The target is the polymerase beta nucleotidyltransferase domain-containing protein from Nitrosomonadales, or possibly a single domain of it.

Target sequence: MWKAVAAWVDAEGIAPVVLYLHGSRGTDWQRAESDWDFAVLCDQPLAWTQRMSLIDGLSRALDGSTIDLADLRQCDTVFAAHLVSEGEAIYIGDEAARQRFEMLALAKYARLNEERHDILNDIRQRGTVYLATGQA

Starting minibinder sequence: MSDELDDFEVKILKKEFIVESKFVKRLAKEHPKYSAELKSMLKEIKKLYKKAIKGYNEGNEELYEKYSREYLKQVDILIELVEIIEEEENQ

Co-folded model of the target and the binder:
């Protein structure tokens, strides 16, 4: 895997901050479409051709395995938080940048949970009011 | 589990604190000008984190929510300081 990343760096002139290995390989719903699930972080979002180049390199390094690759610059907050919390960093090009990204991604997810809690609390308050005023 | 004490939510909070602690300690070492403020912020964040985790471990949804919310407010302040430090490095 390191050789594939190094070759990609040479070809594209872009070094990843981090490459994670992740996925549900130990679960009932592991998908048959990919053998390996990766997520990559770079300083900028990857163009389609750059993403495909890394997928091809990883596939060759893994005996032609089917590869799924997520770009952490272009994924949703929930996915990023799951990835950071449960993924394995198998390549680290910039530890300080990785730590910064992980901190921000996890904080962003925590803010979504605050918003979710606020919504649920509002629903409970409205339901309580309705029950108190007429239906209880 | 759709309850406010979702095990994954708490796993995220735990990971956030670990990652944050490592990053802040590194930053404090690299920037003596801000070291005391960074360490003070991390101490407060750690205190709030411990209170939130205590609430979770006791099944106390209100206590967990209170301290995880206060924790996040302090993390936001920390992130602002990090941005200031990084802007100064770029000058």
């Amino acid at each position: 895997m390191w050789k594939a990343v190094a070759a990609w760096v040479d070809a594209e002139g872009i070094a990843p901050v981090v490459l994670y290995l992740h996925g549900s390989r130990g679960t009932d719903w592991q998908r048959a479409e990919s053998d390996w699930d990766f997520a990559v972080l770079c300083d900028q979002p990857l163009a389609w051709t750059q993403r495909m180049s890394l997928i091809d390199g990883l596939s060759r390094a893994l005996d032609g395995s089917t590869i799924d690759l997520a770009d952490l610059r272009q994924c949703d907050t929930v996915f990023a938080a799951h990835l950071v919390s449960e993924g394995e960093a198998i390549y680290i090009g910039d530890e300080a940048a990785r730590q910064r990204f992980e901190m921000l991604a996890l904080a962003k997810y925590a803010r979504l949970n605050e918003e979710r809690h606020d919504i649920l609390n509002d629903i409970r308050q409205r339901g309580t009011v309705y029950l108190a005023t007429g239906q209880a | 589990m759709s309850d406010e004490l979702d095990d994954f939510e708490v796993k995220i909070l735990k990971k956030e604190f670990i990652v944050e602690s490592k990053f802040v300690k590194r930053l404090a070492k690299e920037h003596p000008k801000y070291s005391a403020e960074l360490k003070s912020m991390l101490k407060e964040i750690k205190k709030l984190y411990k209170k939130a985790i205590k609430g979770y471990n006791e099944g106390n949804e209100e206590l967990y929510e209170k301290y995880s919310r206060e924790y996040l407010k302090q993390v936001d302040i920390l992130i602002e300081l990090v941005e200031i430090i990084e802007e100064e490095e770029n000058q």

All structures and outcomes here are computed from models of the interface, and none comes from an experiment.

The first variant carries Phe8Ser and Glu9Gln in the binder's first helix. The starting design cannot be placed reliably on the target, so neither original residue has known partners. The variant underperforms the start in silico. Its placement is also uncertain, and no contacts explain what removing the ring or the charge does. The start remains the running best.

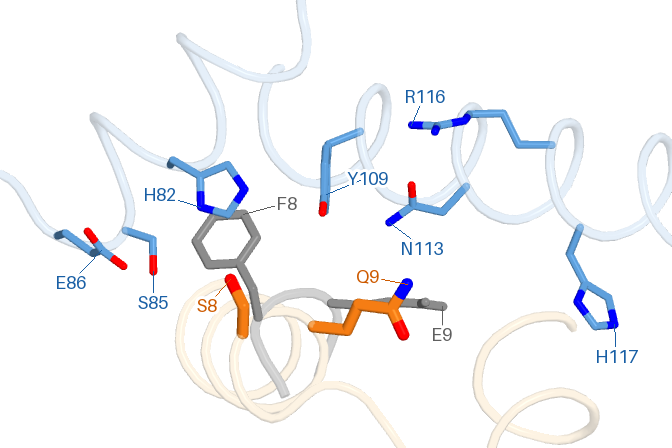
Phe8Ser and Glu9Gln with target His82, Tyr109, Asn113 and His117; close-ups show old side chains in gray, new ones in orange and target residues in blue. The close-ups each come from a single predicted structure, whose polar contacts are dashed; only those that persist from model to model count as bonds in the text.

Glu16Val swaps an acid in the first helix, again without assigned partners, for a small branched hydrophobe. In silico it underperforms the running best. No dependable binding mode emerges to suggest why, and Glu16 stays.

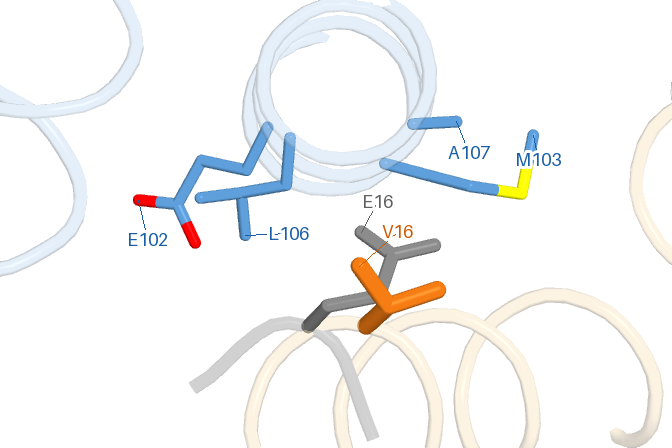
Glu16Val with target Glu102, Met103, Leu106 and Ala107.

Lys22Met and Phe23Lys together move a positive charge one step along the first helix and remove an aromatic ring. Neither old residue has an established contact. The pair underperforms in silico and is dropped. With the complex still unresolved, neither mutation can be singled out.

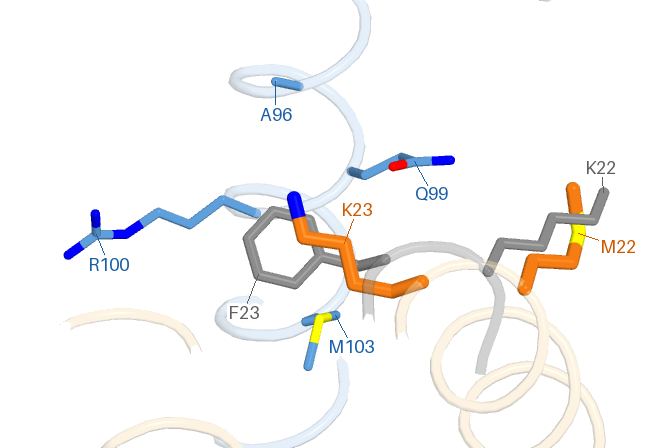
Lys22Met and Phe23Lys with target Ala96, Gln99, Arg100 and Met103.

Ile12Val shortens a first-helix hydrophobe, while Phe23Arg offers a different cation in place of the ring. The partners of both old residues are unknown. This variant also underperforms the running best in silico and finds no convincing placement. Both variants with a cation at binder position 23 have lost ground, although each carries a second mutation.

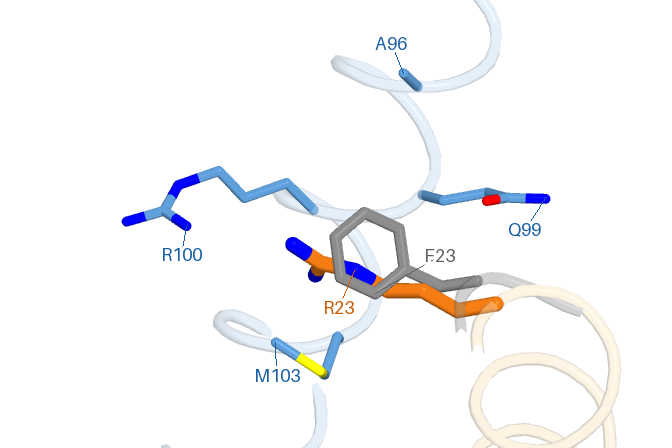
Phe23Arg with target Ala96, Gln99, Arg100 and Met103.

Glu20Tyr puts a large aromatic side chain on the first helix, replacing an acid with no defined partner. The result underperforms in silico. The model remains too uncertain to offer a reason, so the mutation is set aside.

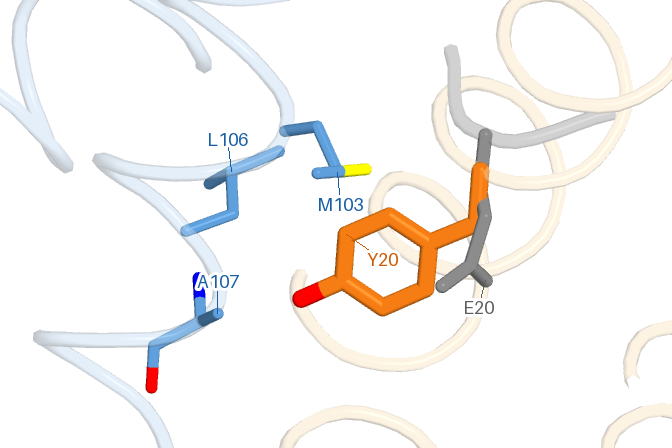
Glu20Tyr with target Met103, Leu106 and Ala107.

Glu9Lys reverses a charge in the first helix, and Glu65Ile removes one from the third. Neither glutamate has known target contacts. Compared with the running best, still the starting design, the variant underperforms in silico. Making the binder less acidic at these sites yields no clear binding mode.

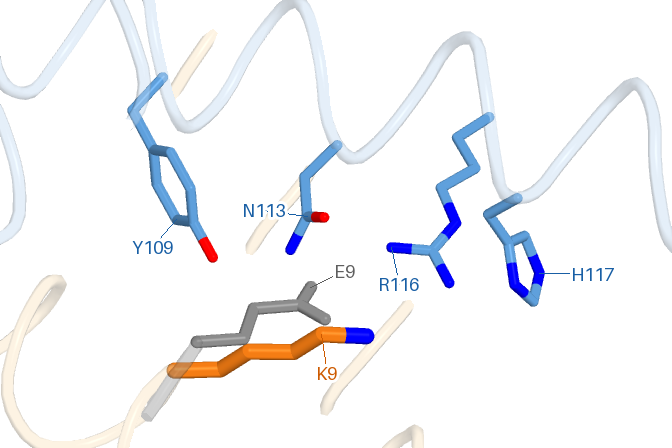
Glu9Lys with target Tyr109, Asn113, Arg116 and His117.

Phe23Tyr adds a hydroxyl to the first-helix ring, and Glu86Lys reverses a charge late in the third helix. Neither old residue has an assigned partner. The variant outperforms the running best in silico, and both mutations are carried forward. The binder now has a credible placement, with Tyr23 lying against target Gln99, Arg100 and Met103. Tyrosine plausibly suits this mixed patch, offering a ring to the methionine and a polar tip to its neighbors. Binder Lys86 rests against target Arg100 despite their shared positive charge, so its benefit is not obvious. The two contributions cannot be separated.

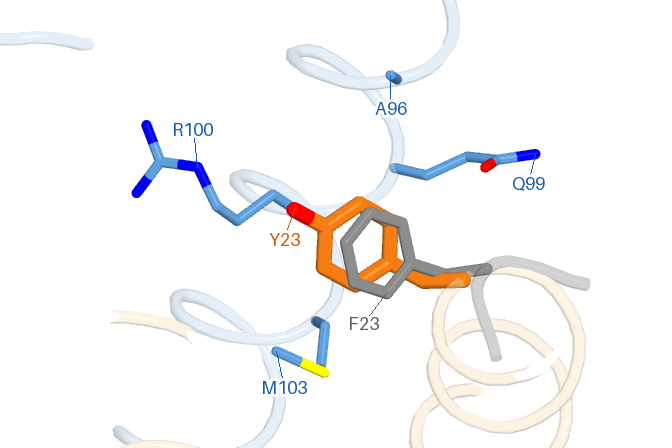
Phe23Tyr with target Ala96, Gln99, Arg100 and Met103.

Arg26Gln alters a first-helix residue that leans on target Glu95 and Ala96 and hydrogen bonds to target Gln99. It underperforms the running best in silico by a wide margin, and the placement becomes unreliable again. Glutamine can also form hydrogen bonds, so that ability alone is evidently not enough here. Arg26 is retained.

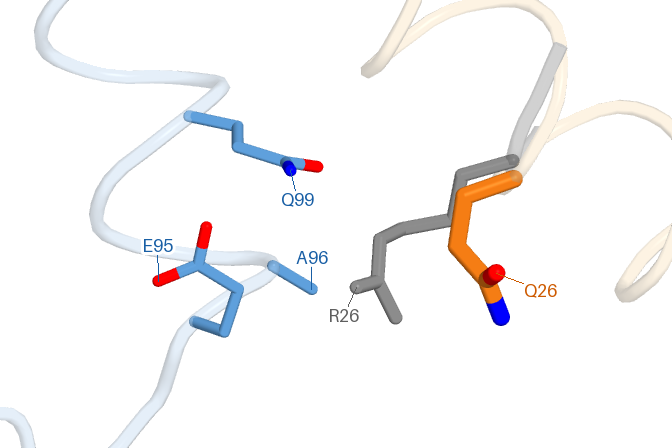
Arg26Gln with target Glu95, Ala96 and Gln99.

The next variant combines Glu20Leu with Val82Ala. Binder Glu20 sits against target Met103, while binder Val82, in the third helix, only grazes target Arg100 and Met103. In silico the variant underperforms heavily, leaving no trustworthy complex. Leucine might seem a natural partner for methionine, but any benefit could be masked by the smaller residue at 82, which may loosen the binder's own helical packing. Neither is kept.

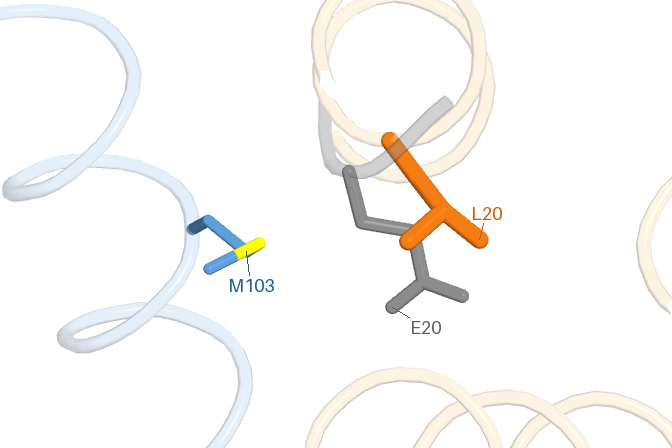
Glu20Leu with target Met103.

Met1Asn changes the binder's N-terminal loop residue, which makes no lasting contact with the target. The variant outperforms the running best in silico and takes its place. Asn1 stays off the target too, though binder Lys15 gains a contact with target Ser85. Any effect is probably indirect, and the contacts do not show how it arises.

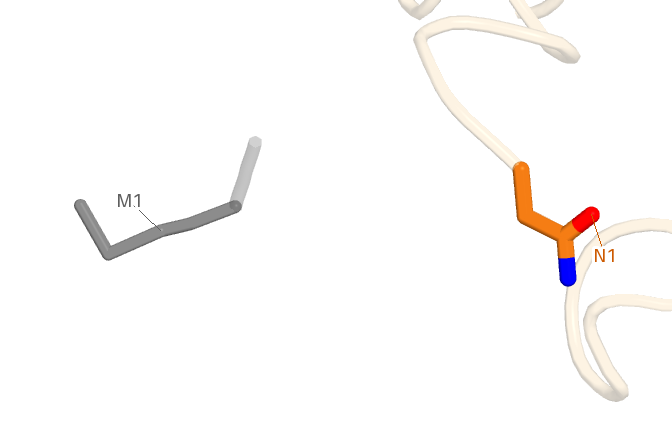
Met1Asn, with the old binder laid onto the new pose and no target residue near enough to be drawn.

Lys15Trp replaces a first-helix lysine that lies along target Ser85 and Leu106. It strongly underperforms in silico. Trp15 touches those same residues, so the contacts alone do not explain the drop. The rigid indole may fit less well than a flexible chain, or the lysine's charge may matter. Lys15 stays.

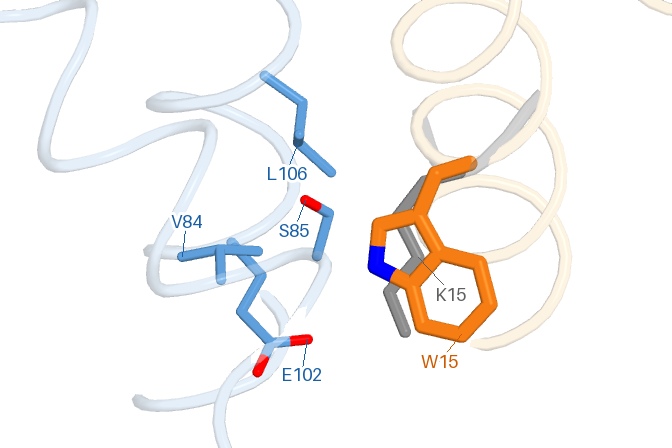
Lys15Trp with target Val84, Ser85, Glu102 and Leu106.

Ile79Ala and Lys86Arg both fall in the third helix, where Ile79 meets target Leu104 and Lys86 meets target Arg100. Together they underperform the running best badly in silico, and the binder loses its defined position. Alanine probably gives up useful hydrophobic contact with the leucine, but placing one arginine beside another may contribute as well.

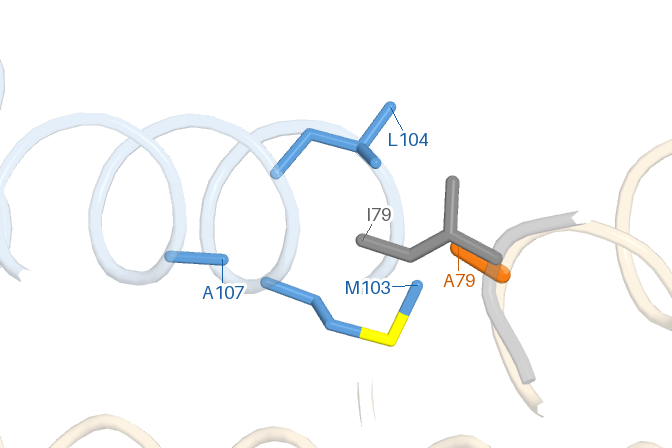
Ile79Ala with target Met103, Leu104 and Ala107.

Tyr23Trp and Lys86Phe revisit two sites changed earlier. Binder Tyr23 covers target Gln99, Arg100 and Met103, and binder Lys86 adjoins that same arginine. This variant underperforms in silico by a large amount, with no reliable placement. Two bulkier aromatics may crowd the area around target Arg100, although either alone could be responsible. Tyr23 and Lys86 remain.

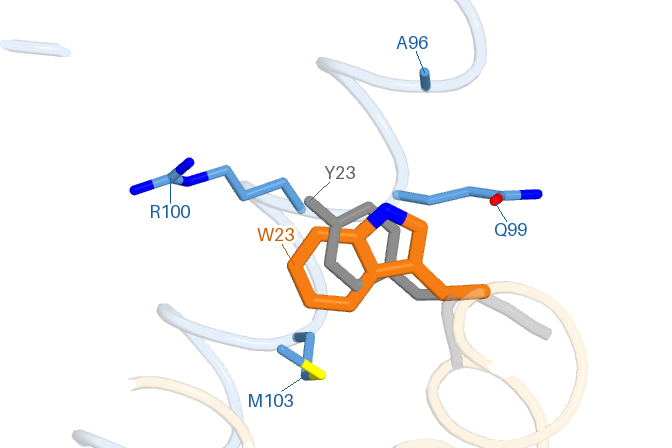
Tyr23Trp with target Ala96, Gln99, Arg100 and Met103.

Phe8Tyr is paired with Glu20Tyr in the first helix. In the running best, Phe8 nestles against target His82 and Tyr109, and Glu20 against target Met103. The pair sharply underperforms in silico, and its contacts cannot be read with confidence. Glu20Tyr also lost ground alone in the starting design, which makes it a suspect without clearing the added hydroxyl at position 8.

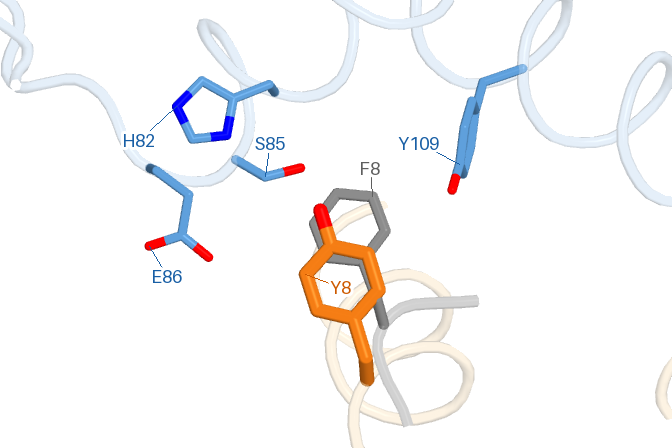
Phe8Tyr with target His82, Ser85, Glu86 and Tyr109.

Arg26Glu and Arg69Gln remove two positive charges. Binder Arg26 touches target Ala96 and hydrogen bonds to target Gln99, while binder Arg69, in the third helix, forms salt bridges with target Glu114 and Asp118. In silico, the variant greatly underperforms the running best and has no settled binding mode. Losing the salt bridges is a likely cost, and an acid at 26 could be repelled by target Glu95.

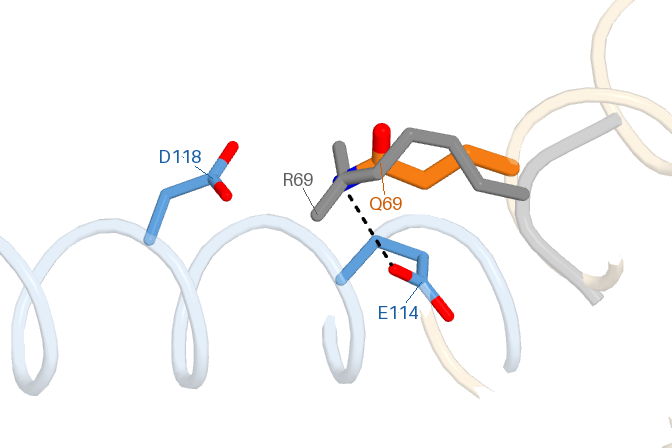
Arg69Gln with target Glu114 and Asp118.

Glu9Ser and Arg26Ile shorten residues toward opposite ends of the first helix. Glu9 contacts target Asn113 and His117, hydrogen bonding to the histidine, and Arg26 has its contacts with target Ala96 and Gln99. The variant roughly matches the running best in silico and is not adopted. Ser9 only brushes target Asn113, and Ile26 keeps the alanine contact without the hydrogen bond. Meanwhile, binder Lys22 reaches target Gln99, and binder Lys15 gains a salt bridge to target Glu102 while approaching the like-charged target Arg98. Gains and losses may cancel, but arginine is evidently not indispensable at 26.

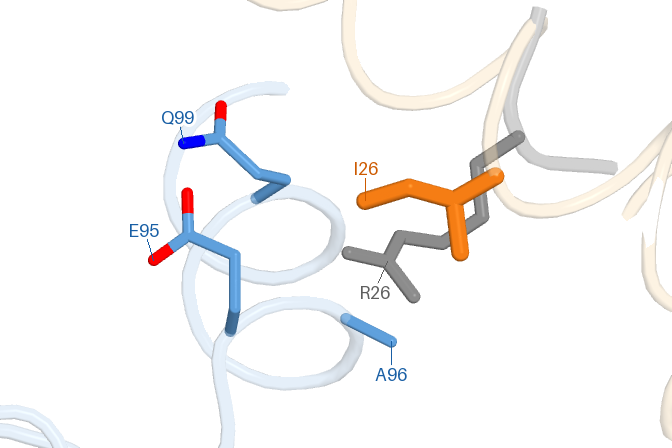
Arg26Ile with target Glu95, Ala96 and Gln99.

Glu16Asn and Asp76Arg change one acid in each contacting helix. Binder Glu16 lies against target Leu106 and Ala107, and binder Asp76 forms a salt bridge with target Arg111. The variant underperforms severely in silico, and the placement is no longer dependable. Turning that attraction into a repulsion between arginines is the likeliest cause, though the effect of Asn16 is not isolated.

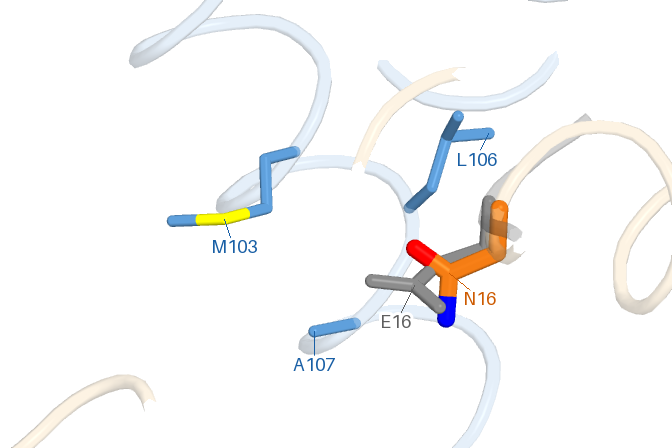
Glu16Asn with target Met103, Leu106 and Ala107.

Glu16Ser and Arg26Thr replace two long, charged side chains with short hydroxyl-bearing ones. Glu16 contacts target Leu106 and Ala107, while Arg26 contacts target Ala96 and hydrogen bonds to target Gln99. This variant far outperforms the running best in silico, and both mutations are kept. Ser16 still touches target Leu106, and Thr26 preserves the bond to target Gln99. Elsewhere, binder Glu9 gains a hydrogen bond to target Asn113, binder Lys15 reaches target Val84, and binder Leu72 meets target Ala107.

The smaller residues may let the helices settle closer. Serine takes a charge away from a hydrophobic patch without the bulk of valine or asparagine, both seen in variants that lost ground. Threonine is branched near the backbone like the apparently tolerated isoleucine, and unlike glutamine or glutamate. The credit cannot be divided between the two mutations.

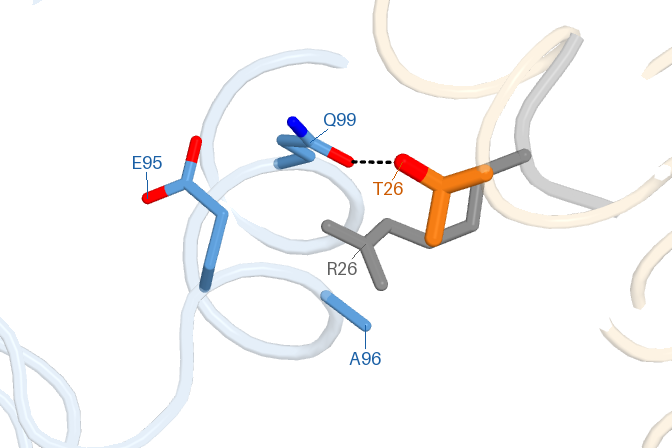
Arg26Thr with target Glu95, Ala96 and Gln99.

That variant is the best overall. It carries Met1Asn, Glu16Ser, Phe23Tyr, Arg26Thr and Glu86Lys, far outperforms the start in silico, and has a confidently predicted interface.

Final sequence: NSDELDDFEVKILKKSFIVESKYVKTLAKEHPKYSAELKSMLKEIKKLYKKAIKGYNEGNEELYEKYSREYLKQVDILIELVEIIKEEENQ

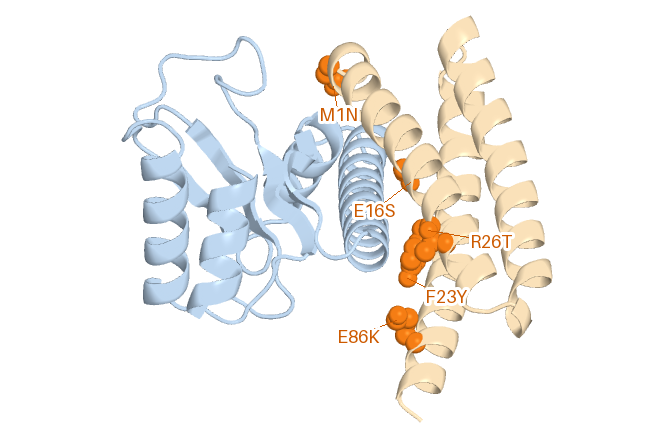
The whole final complex, with the target in pale blue, the binder in pale orange and side chains that differ from the start as orange spheres.

The predictions favor a binder that lays its first and third helices across the target's helical surface, with a largely hydrophobic center and polar edges. In the center, binder Ile12 meets target Ala81, Leu106 and Tyr109, and binder Val19 meets target Gln99, Glu102 and Met103. Binder Ile79 covers target Met103 and Leu104, and binder Leu72 spans target Ala107, Ala110, Arg111 and Glu114. Aromatic residues flank these: binder Phe8 against target His82 and Tyr109, and binder Tyr23 against target Gln99, Arg100 and Met103.

The modelled edges call for complementary charges and hydrogen bonds. Binder Lys11 pairs with target Glu86, binder Arg69 with target Asp118, and binder Asp76 with target Arg111, while binder Glu9 hydrogen bonds to target Asn113 and His117. The best design also has a small serine at 16, a short hydrogen-bonding threonine at 26 and a flexible lysine at 15, and it keeps Glu20 beside target Met103. Binder Lys86 is tolerated next to target Arg100, with no demonstrated benefit of its own.

On the binder, the predictions argue most directly against tryptophan at 15, tyrosine at 20, glutamine at 26 and, in the starting design, valine at 16. Evidence from paired mutations is less certain, but it also discourages a cation or tryptophan at 23, shrinking Ile79, and breaking the salt bridges made by Arg69 or Asp76.